Biochemist: What is the target, and where does the nanobody sit?

Target: MFSLLFTILLLFGDGSTSGTFSAKVIKVVDGNTIEVHNSDKEVVLLLLNGVDCPEPGQPAADHAKAFTEKMVLKKKVTIVLHGKDRWGNKLATVLLNGGTNLNHELVKSGLAWAHPSADKTVVSFQEEAKANKLGLWQTEDPTPPWVYKRQQTMMAPKGR

Starting nanobody: QVQLVESGGGSVQPGGSLRLSCVVSGYSLSDYFNGWFRQVPGKGLEWVSGIIVSTGITYYADSVKGRFTISQDNAKNTVYLQMNSLKPEDTAMYYCAALDYDRSGSPDDDYWGKGTQVTVSS

Structure prediction before any mutation:
Amino acid sequence: MFSLLFTILLLFGDGSTSGTFSAKVIKVVDGNTIEVHNSDKEVVLLLLNGVDCPEPGQPAADHAKAFTEKMVLKKKVTIVLHGKDRWGNKLATVLLNGGTNLNHELVKSGLAWAHPSADKTVVSFQEEAKANKLGLWQTEDPTPPWVYKRQQTMMAPKGR
Amino acid sequence: QVQLVESGGGSVQPGGSLRLSCVVSGYSLSDYFNGWFRQVPGKGLEWVSGIIVSTGITYYADSVKGRFTISQDNAKNTVYLQMNSLKPEDTAMYYCAALDYDRSGSPDDDYWGKGTQVTVSS
């Protein structure tokens, strides 16, 4: 077993969109979206990198949110930034004391899908959660959140 | 310019098979969730199937699982939907789609084909 957590660099002060820093989680918006206070006490919105929880109104959405709240709300965590998505949202890995990875625990517990861009490690966690019928996987082939989102808006096809 | 062009629709008896093709251009298959939706006149869109090209992970709606198979050929920029054991309930206009799958993505960033008709009747 190889642990990459031994070399986490703690950065004090952050105006950066990259790097590693300590922060306090002040709000859980949904299972994979949190707000933190950085060292300058600015509110920073973070999306969890590589994972996607159910959309609001989707089955298990409240369960995924509650899971994230239990794990991190009002706690100091280590944030590892992965840059931004195409809409400018900061993507992060959230590490608890002792190195527990929130992003991975959501998938292992069957409370998030591996995001389409996820690496093979996260995909393997999803496959294990499926095999054990955890959370979402109590239903065969639950609708992915990016599909659910489109179904809720009743999108009509438009030509381009 | 992005284009998605469906083909392979037609009429078939119940229990028959069809293979839909979606030829794409103007984007990389790996940048989107590629898949199929269908629409019966007077009803909303129903998701059918999708594939994540980079991982090969496939997804199916419950109503088609075990009967339909999605696949890809990156060399031809093509996504396929093999439809077996077709039922009258599968009658619909079938649309190929490329969905932006980022959590903050807007449906306005999705791409859609014009559709191909599938009709299953005895």

Structural biologist: It is an SNase-like nuclease from Fulvivirga. The modelled site spans target loops around Trp87 and Pro116 and a helix bearing Trp146, Val147, Lys149 and Arg150. Structures and binding changes alike are computed, not measured. Numbering runs sequentially along each chain, without an antibody scheme.

Biochemist: Does changing the binder's aspartate 100 to glutamate and serine 106 to asparagine strengthen binding?

Structural biologist: No; predicted binding roughly matches the start, which remains our reference. In CDR3, Glu100 preserves the salt bridge to target Arg86, while position 106 stays peripheral.

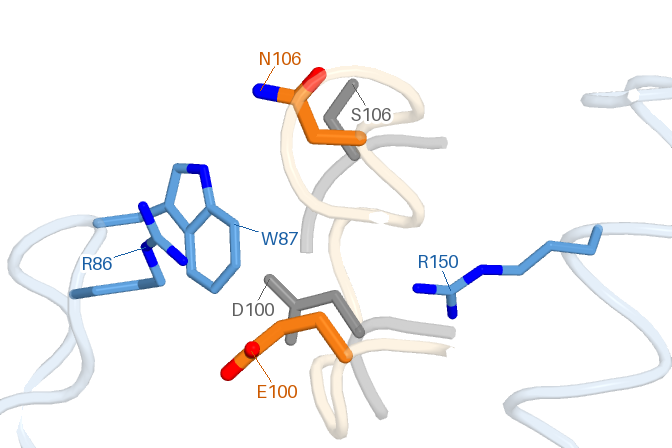
Aspartate 100 to glutamate and serine 106 to asparagine, with old side chains gray, new ones orange, and target Arg86, Trp87 and Arg150 blue. These views use one predicted model apiece and draw its polar contacts as dashes; the text goes by what most predictions agree on, which may be fewer bonds.

Biochemist: I'm considering ordering serine 54 to arginine. Does it bind better or worse?

Structural biologist: Better; predicted binding improves, making this the reference. In CDR2, serine only grazes target Pro116, whereas arginine hydrogen-bonds to the backbone of target Pro116, Ser117 and Ala118. Its reach and hydrogen-bond donors probably suit that loop's carbonyls.

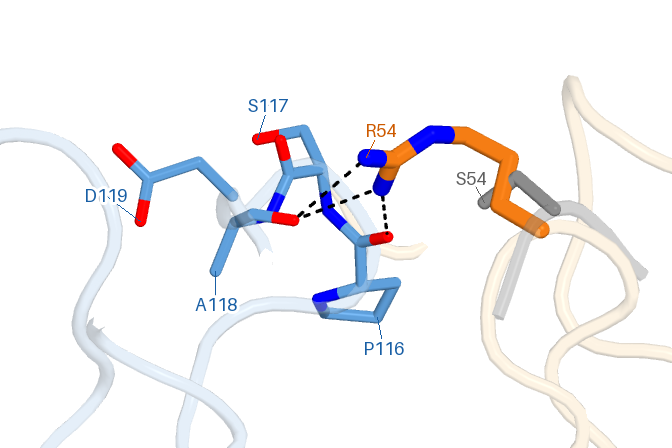
Serine 54 to arginine beside target Pro116, Ser117 and Ala118.

Biochemist: Do phenylalanine 33 to tyrosine, arginine 54 to serine, tyrosine 101 to tryptophan and arginine 103 to tyrosine together compromise recognition?

Structural biologist: Yes, predicted recognition suffers. Ser54 gives up arginine's backbone bonds, a plausible cost, and Trp101 loses target Trp146. CDR1's Tyr33 keeps its helix contacts, while Tyr103 lies against target Leu47, Leu91 and His115. No single replacement can take the blame.

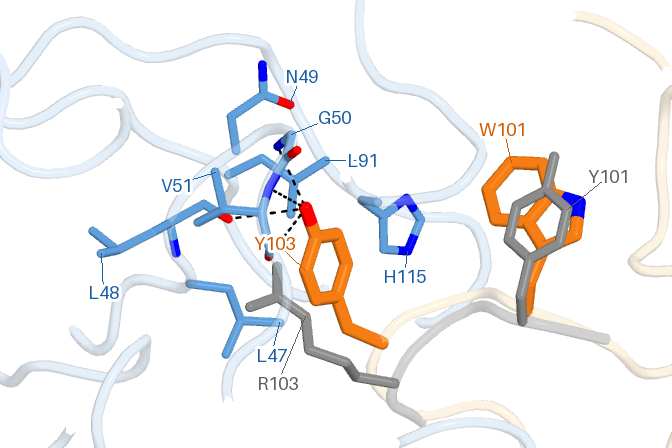
Arginine 103 to tyrosine and tyrosine 101 to tryptophan near target Leu47, Leu91 and His115.

Biochemist: Does tyrosine 32 to proline with tyrosine 59 to leucine improve binding?

Structural biologist: No, predicted binding is far worse. Leu59 in CDR2 keeps target Trp146 but loses Pro144, and binder Arg54 loses some backbone bonds. Tyr32 hardly meets the target, but proline might distort CDR1.

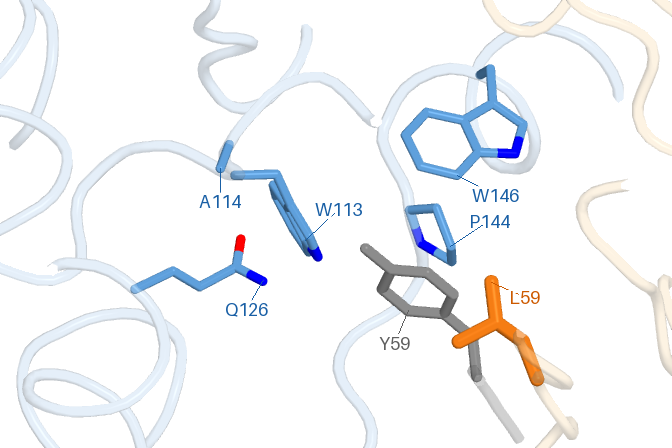
Tyrosine 59 to leucine beside target Pro144 and Trp146.

Biochemist: Do threonine 55 to isoleucine and aspartate 110 to phenylalanine give stronger binding than the reference?

Structural biologist: No, modelled binding weakens. Ile55 in CDR2 gains packing against target Val123, and Phe110 in CDR3 meets target Met154, but aspartate's salt bridge to target Arg150 disappears. The added hydrophobic contact may not repay that loss.

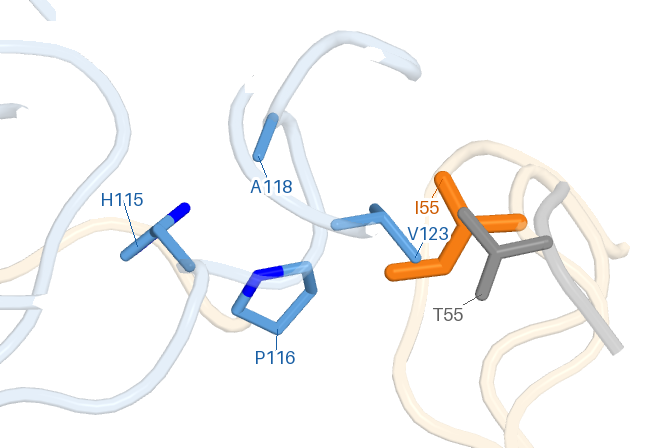
Threonine 55 to isoleucine near target Ala118 and Val123.

Biochemist: Would a candidate with serine 104 to glycine and glycine 105 to serine bind better or worse?

Structural biologist: Better, by prediction, and both carry forward. Position 104 surrenders its hydrogen bond to target Asn89, but Ser105 takes over the packing against target Trp87, keeps the backbone bond to Lys149 and adds a hydrogen bond to Arg150. Serine seems better placed one step along CDR3.

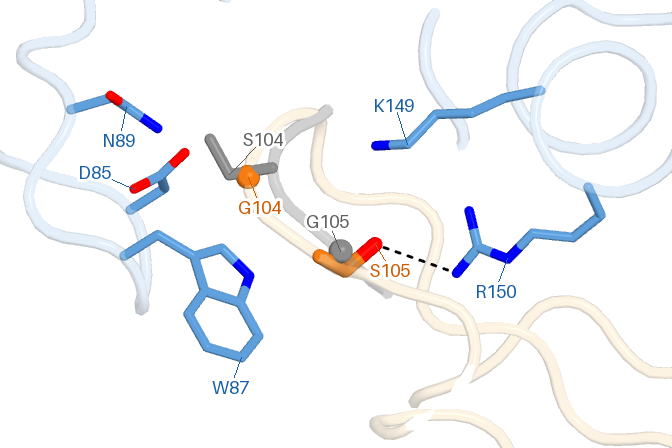
Serine 104 to glycine and glycine 105 to serine among target Trp87, Asn89, Lys149 and Arg150.

Biochemist: Does leucine 99 to tryptophan with arginine 103 to tyrosine compromise recognition?

Structural biologist: Yes, computed recognition declines. Trp99 retains target Arg150 but loses Val147. Tyr103 gains packing while forfeiting the salt bridges that arginine makes to target Asp30 and Asp52 in this reference. Either CDR3 change could be responsible.

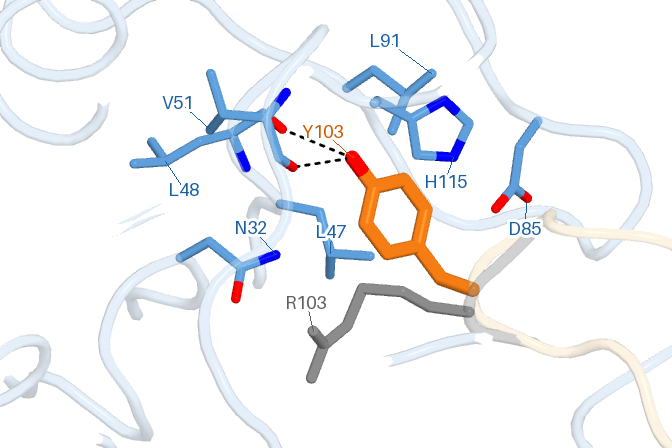
Arginine 103 to tyrosine near target Asn32, Leu47 and Leu91.

Biochemist: Does binding improve with tyrosine 59 to aspartate, aspartate 102 to alanine, glycine 104 to arginine and serine 106 to glycine?

Structural biologist: No, it is predicted to be far worse. This candidate cannot be placed reliably, so its contacts are unknown. Removing Tyr59's ring from target Pro144 and Trp146, and Asp102's charge from target Arg86, may contribute.

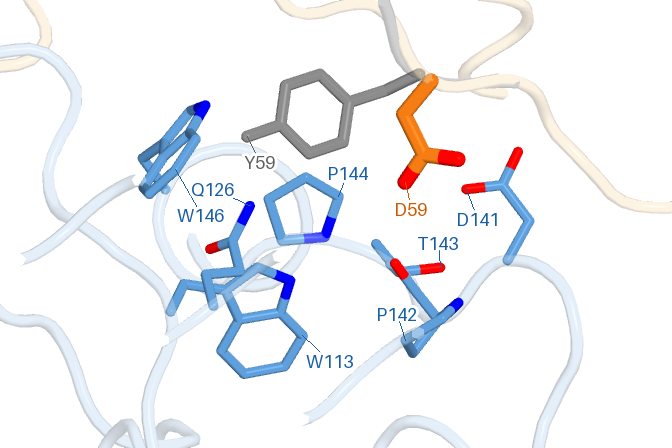
Tyrosine 59 to aspartate, overlaid on the reference pose, near target Pro144 and Trp146.

Biochemist: Do arginine 103 to asparagine and glycine 104 to leucine bring stronger binding?

Structural biologist: No, expected binding weakens. Asn103 retains target Leu47 and Lys149 but lacks the salt bridges and the hydrogen bond to target Asn32. Leu104 adds bulk with little contact, apparently offering no compensation.

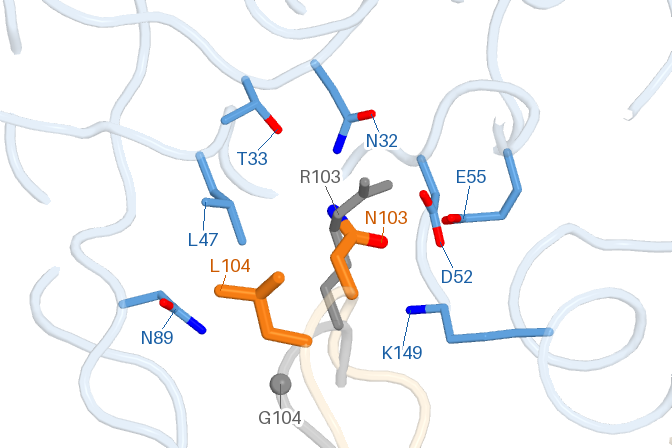
Arginine 103 to asparagine and glycine 104 to leucine near target Leu47, Asp52 and Asn89.

Biochemist: Suppose I order arginine 54 to glycine with arginine 103 to tyrosine. Better or worse?

Structural biologist: Neither; predicted binding is about the same, so the reference stands. Gly54 lets go of the target loop, while Tyr103 exchanges salt bridges for contact with target Leu91 and His115 and bonds to the backbone of target Leu48, Gly50 and Val51. The contacts don't readily explain the tie, but it cautions against blaming Tyr103 for earlier losses.

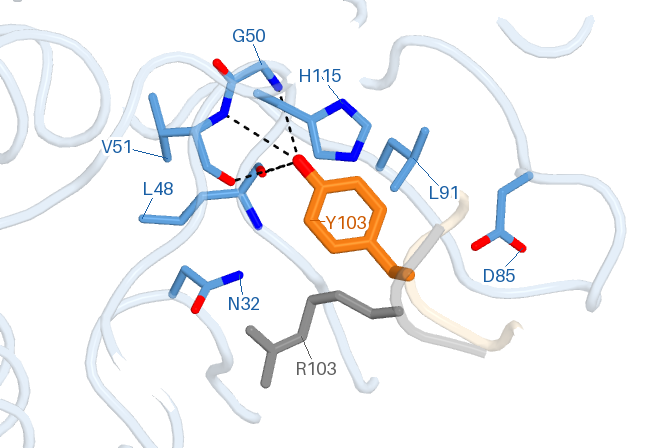
Arginine 103 to tyrosine beside target Leu48, Gly50, Val51 and Leu91.

Biochemist: Do isoleucine 52 to valine and aspartate 100 to asparagine compromise recognition?

Structural biologist: No, predicted recognition improves, and this becomes the reference. Val52 still rests against target Pro116. Asn100 loses the salt bridge to target Arg86 but keeps its backbone bond to target Arg150, which gains another from binder Ser106. Less charge in this acidic loop might help, though neither replacement appears alone.

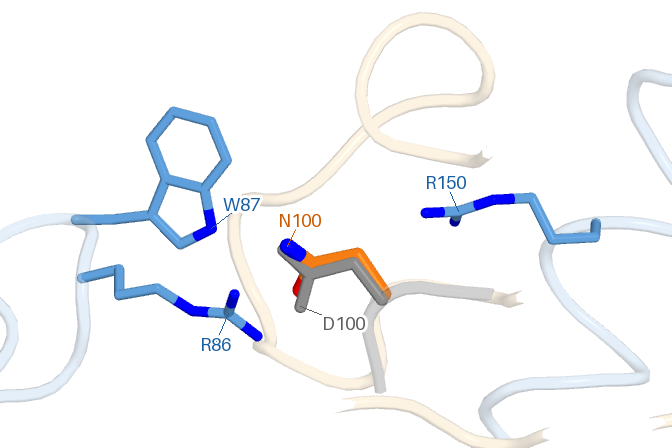
Aspartate 100 to asparagine beside target Arg86, Trp87 and Arg150.

Biochemist: Does glycine 104 to isoleucine improve binding?

Structural biologist: No, it worsens predicted binding. Isoleucine gains packing and a backbone bond with target Trp87, yet binder Asp31 loses its bond to target Arg86, and binder Leu99 leaves target Val147. A branched side chain may disturb a loop shape that glycine allows.

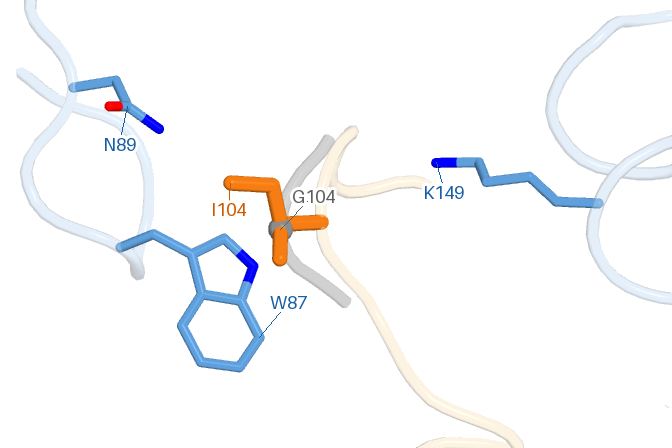
Glycine 104 to isoleucine among target Trp87, Asn89 and Lys149.

Biochemist: Is binding stronger with threonine 55 to serine, isoleucine 57 to valine, arginine 103 to histidine and serine 106 to threonine?

Structural biologist: Yes, stronger binding is predicted, and all four join the reference. Ser55 keeps target Val123 while Val57 draws back. His103 retains target Leu47 and Lys149 without the Asp30 salt bridge, and Thr106 preserves the backbone bond to target Arg150. Binder Arg54 also loses bonds, so the contacts leave this gain unexplained.

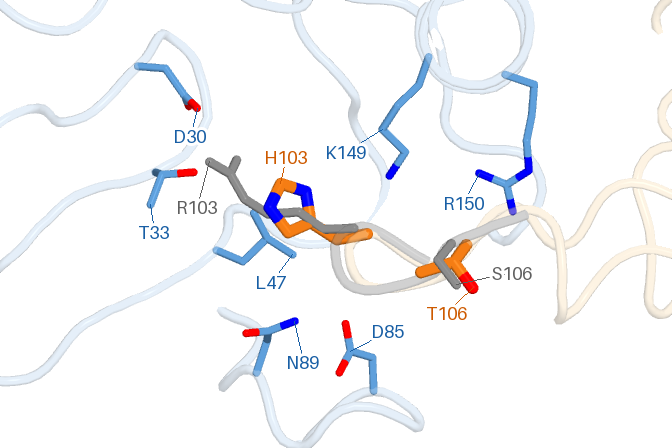
Arginine 103 to histidine and serine 106 to threonine near target Leu47, Lys149 and Arg150.

Biochemist: Would serine 55 to proline bind better or worse?

Structural biologist: Far worse; predicted binding drops sharply. Proline only brushes target Val123, and binder Tyr59 loses its contact with target Trp113 and its hydrogen bond to Gln126. Proline's constrained backbone probably reshapes CDR2.

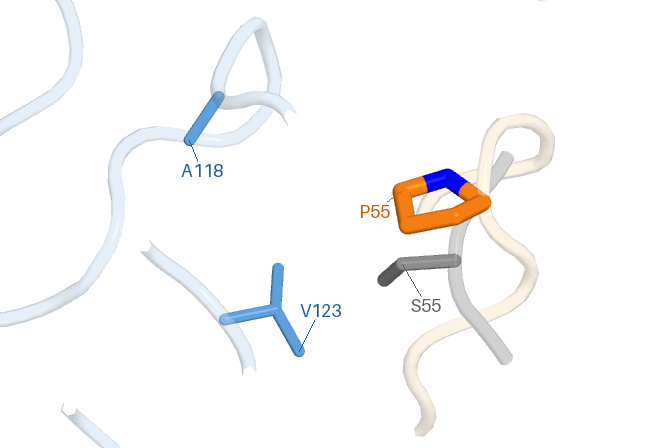
Serine 55 to proline beside target Ala118 and Val123.

Biochemist: Do aspartate 109 to glutamine and aspartate 110 to serine compromise recognition?

Structural biologist: Yes, severely, in the prediction. Gln109 trades packing against target Trp87 for a hydrogen bond to Arg86, and Ser110 reduces the salt bridge with target Arg150 to a hydrogen bond. Binder Asn100 and Tyr101 lose backbone bonds too, suggesting a wider disturbance of CDR3.

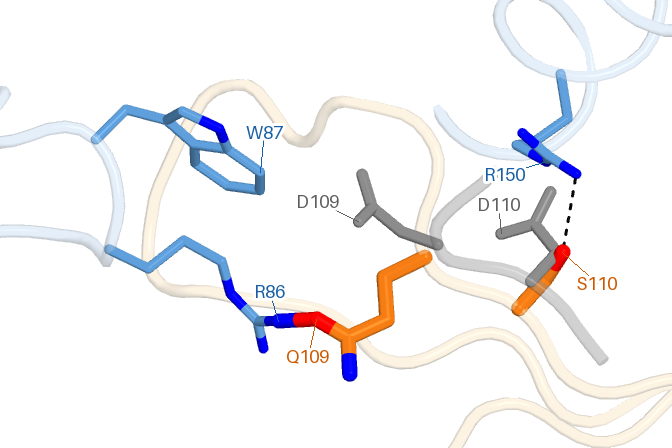
Aspartate 109 to glutamine and aspartate 110 to serine near target Arg86, Trp87 and Arg150.

Biochemist: Which candidate comes out best overall?

Structural biologist: The one carrying Val52, Arg54, Ser55, Val57, Asn100, His103, Gly104, Ser105 and Thr106. It is predicted to bind far better than the start, with a confidently modelled interface.

Its sequence: QVQLVESGGGSVQPGGSLRLSCVVSGYSLSDYFNGWFRQVPGKGLEWVSGIVVRSGVTYYADSVKGRFTISQDNAKNTVYLQMNSLKPEDTAMYYCAALNYDHGSTPDDDYWGKGTQVTVSS

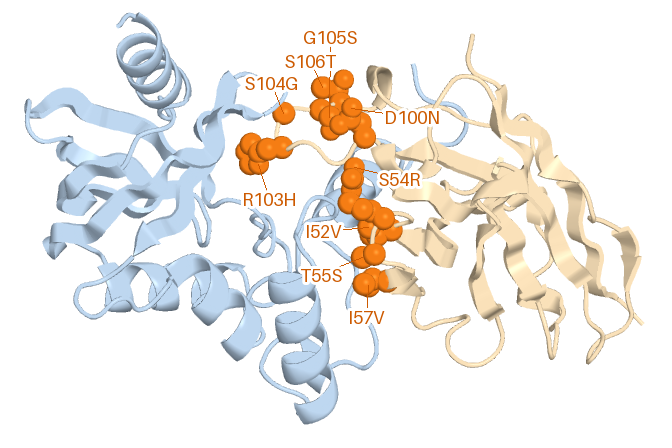
The final complex, with the target pale blue, the binder pale orange and side chains differing from the start as orange spheres.

Biochemist: So what does this target want from a binder?

Structural biologist: The predictions favor a CDR3 that surrounds target Arg150 with polar partners: the binder's Asp110 carboxylate, a hydrogen bond from Ser105, and backbone bonds at 100 and 106. Nearby, binder Asp102 pairs with target Arg86, and binder Asp109 lies against target Trp87. The binder's aromatic Phe33, Trp47, Tyr59 and Tyr101, with Leu99, cover the hydrophobic surface around target Pro144, Trp146 and Val147.

They also favor glycine at binder position 104 and arginine over serine at 54, although that arginine's bonds vary with context. Binder positions 100 and 103 need not be charged. Avoid proline at 55 and bulk at 104, and be wary of replacing Tyr59 or Asp110: every candidate doing so has weaker predicted binding, though always alongside other replacements.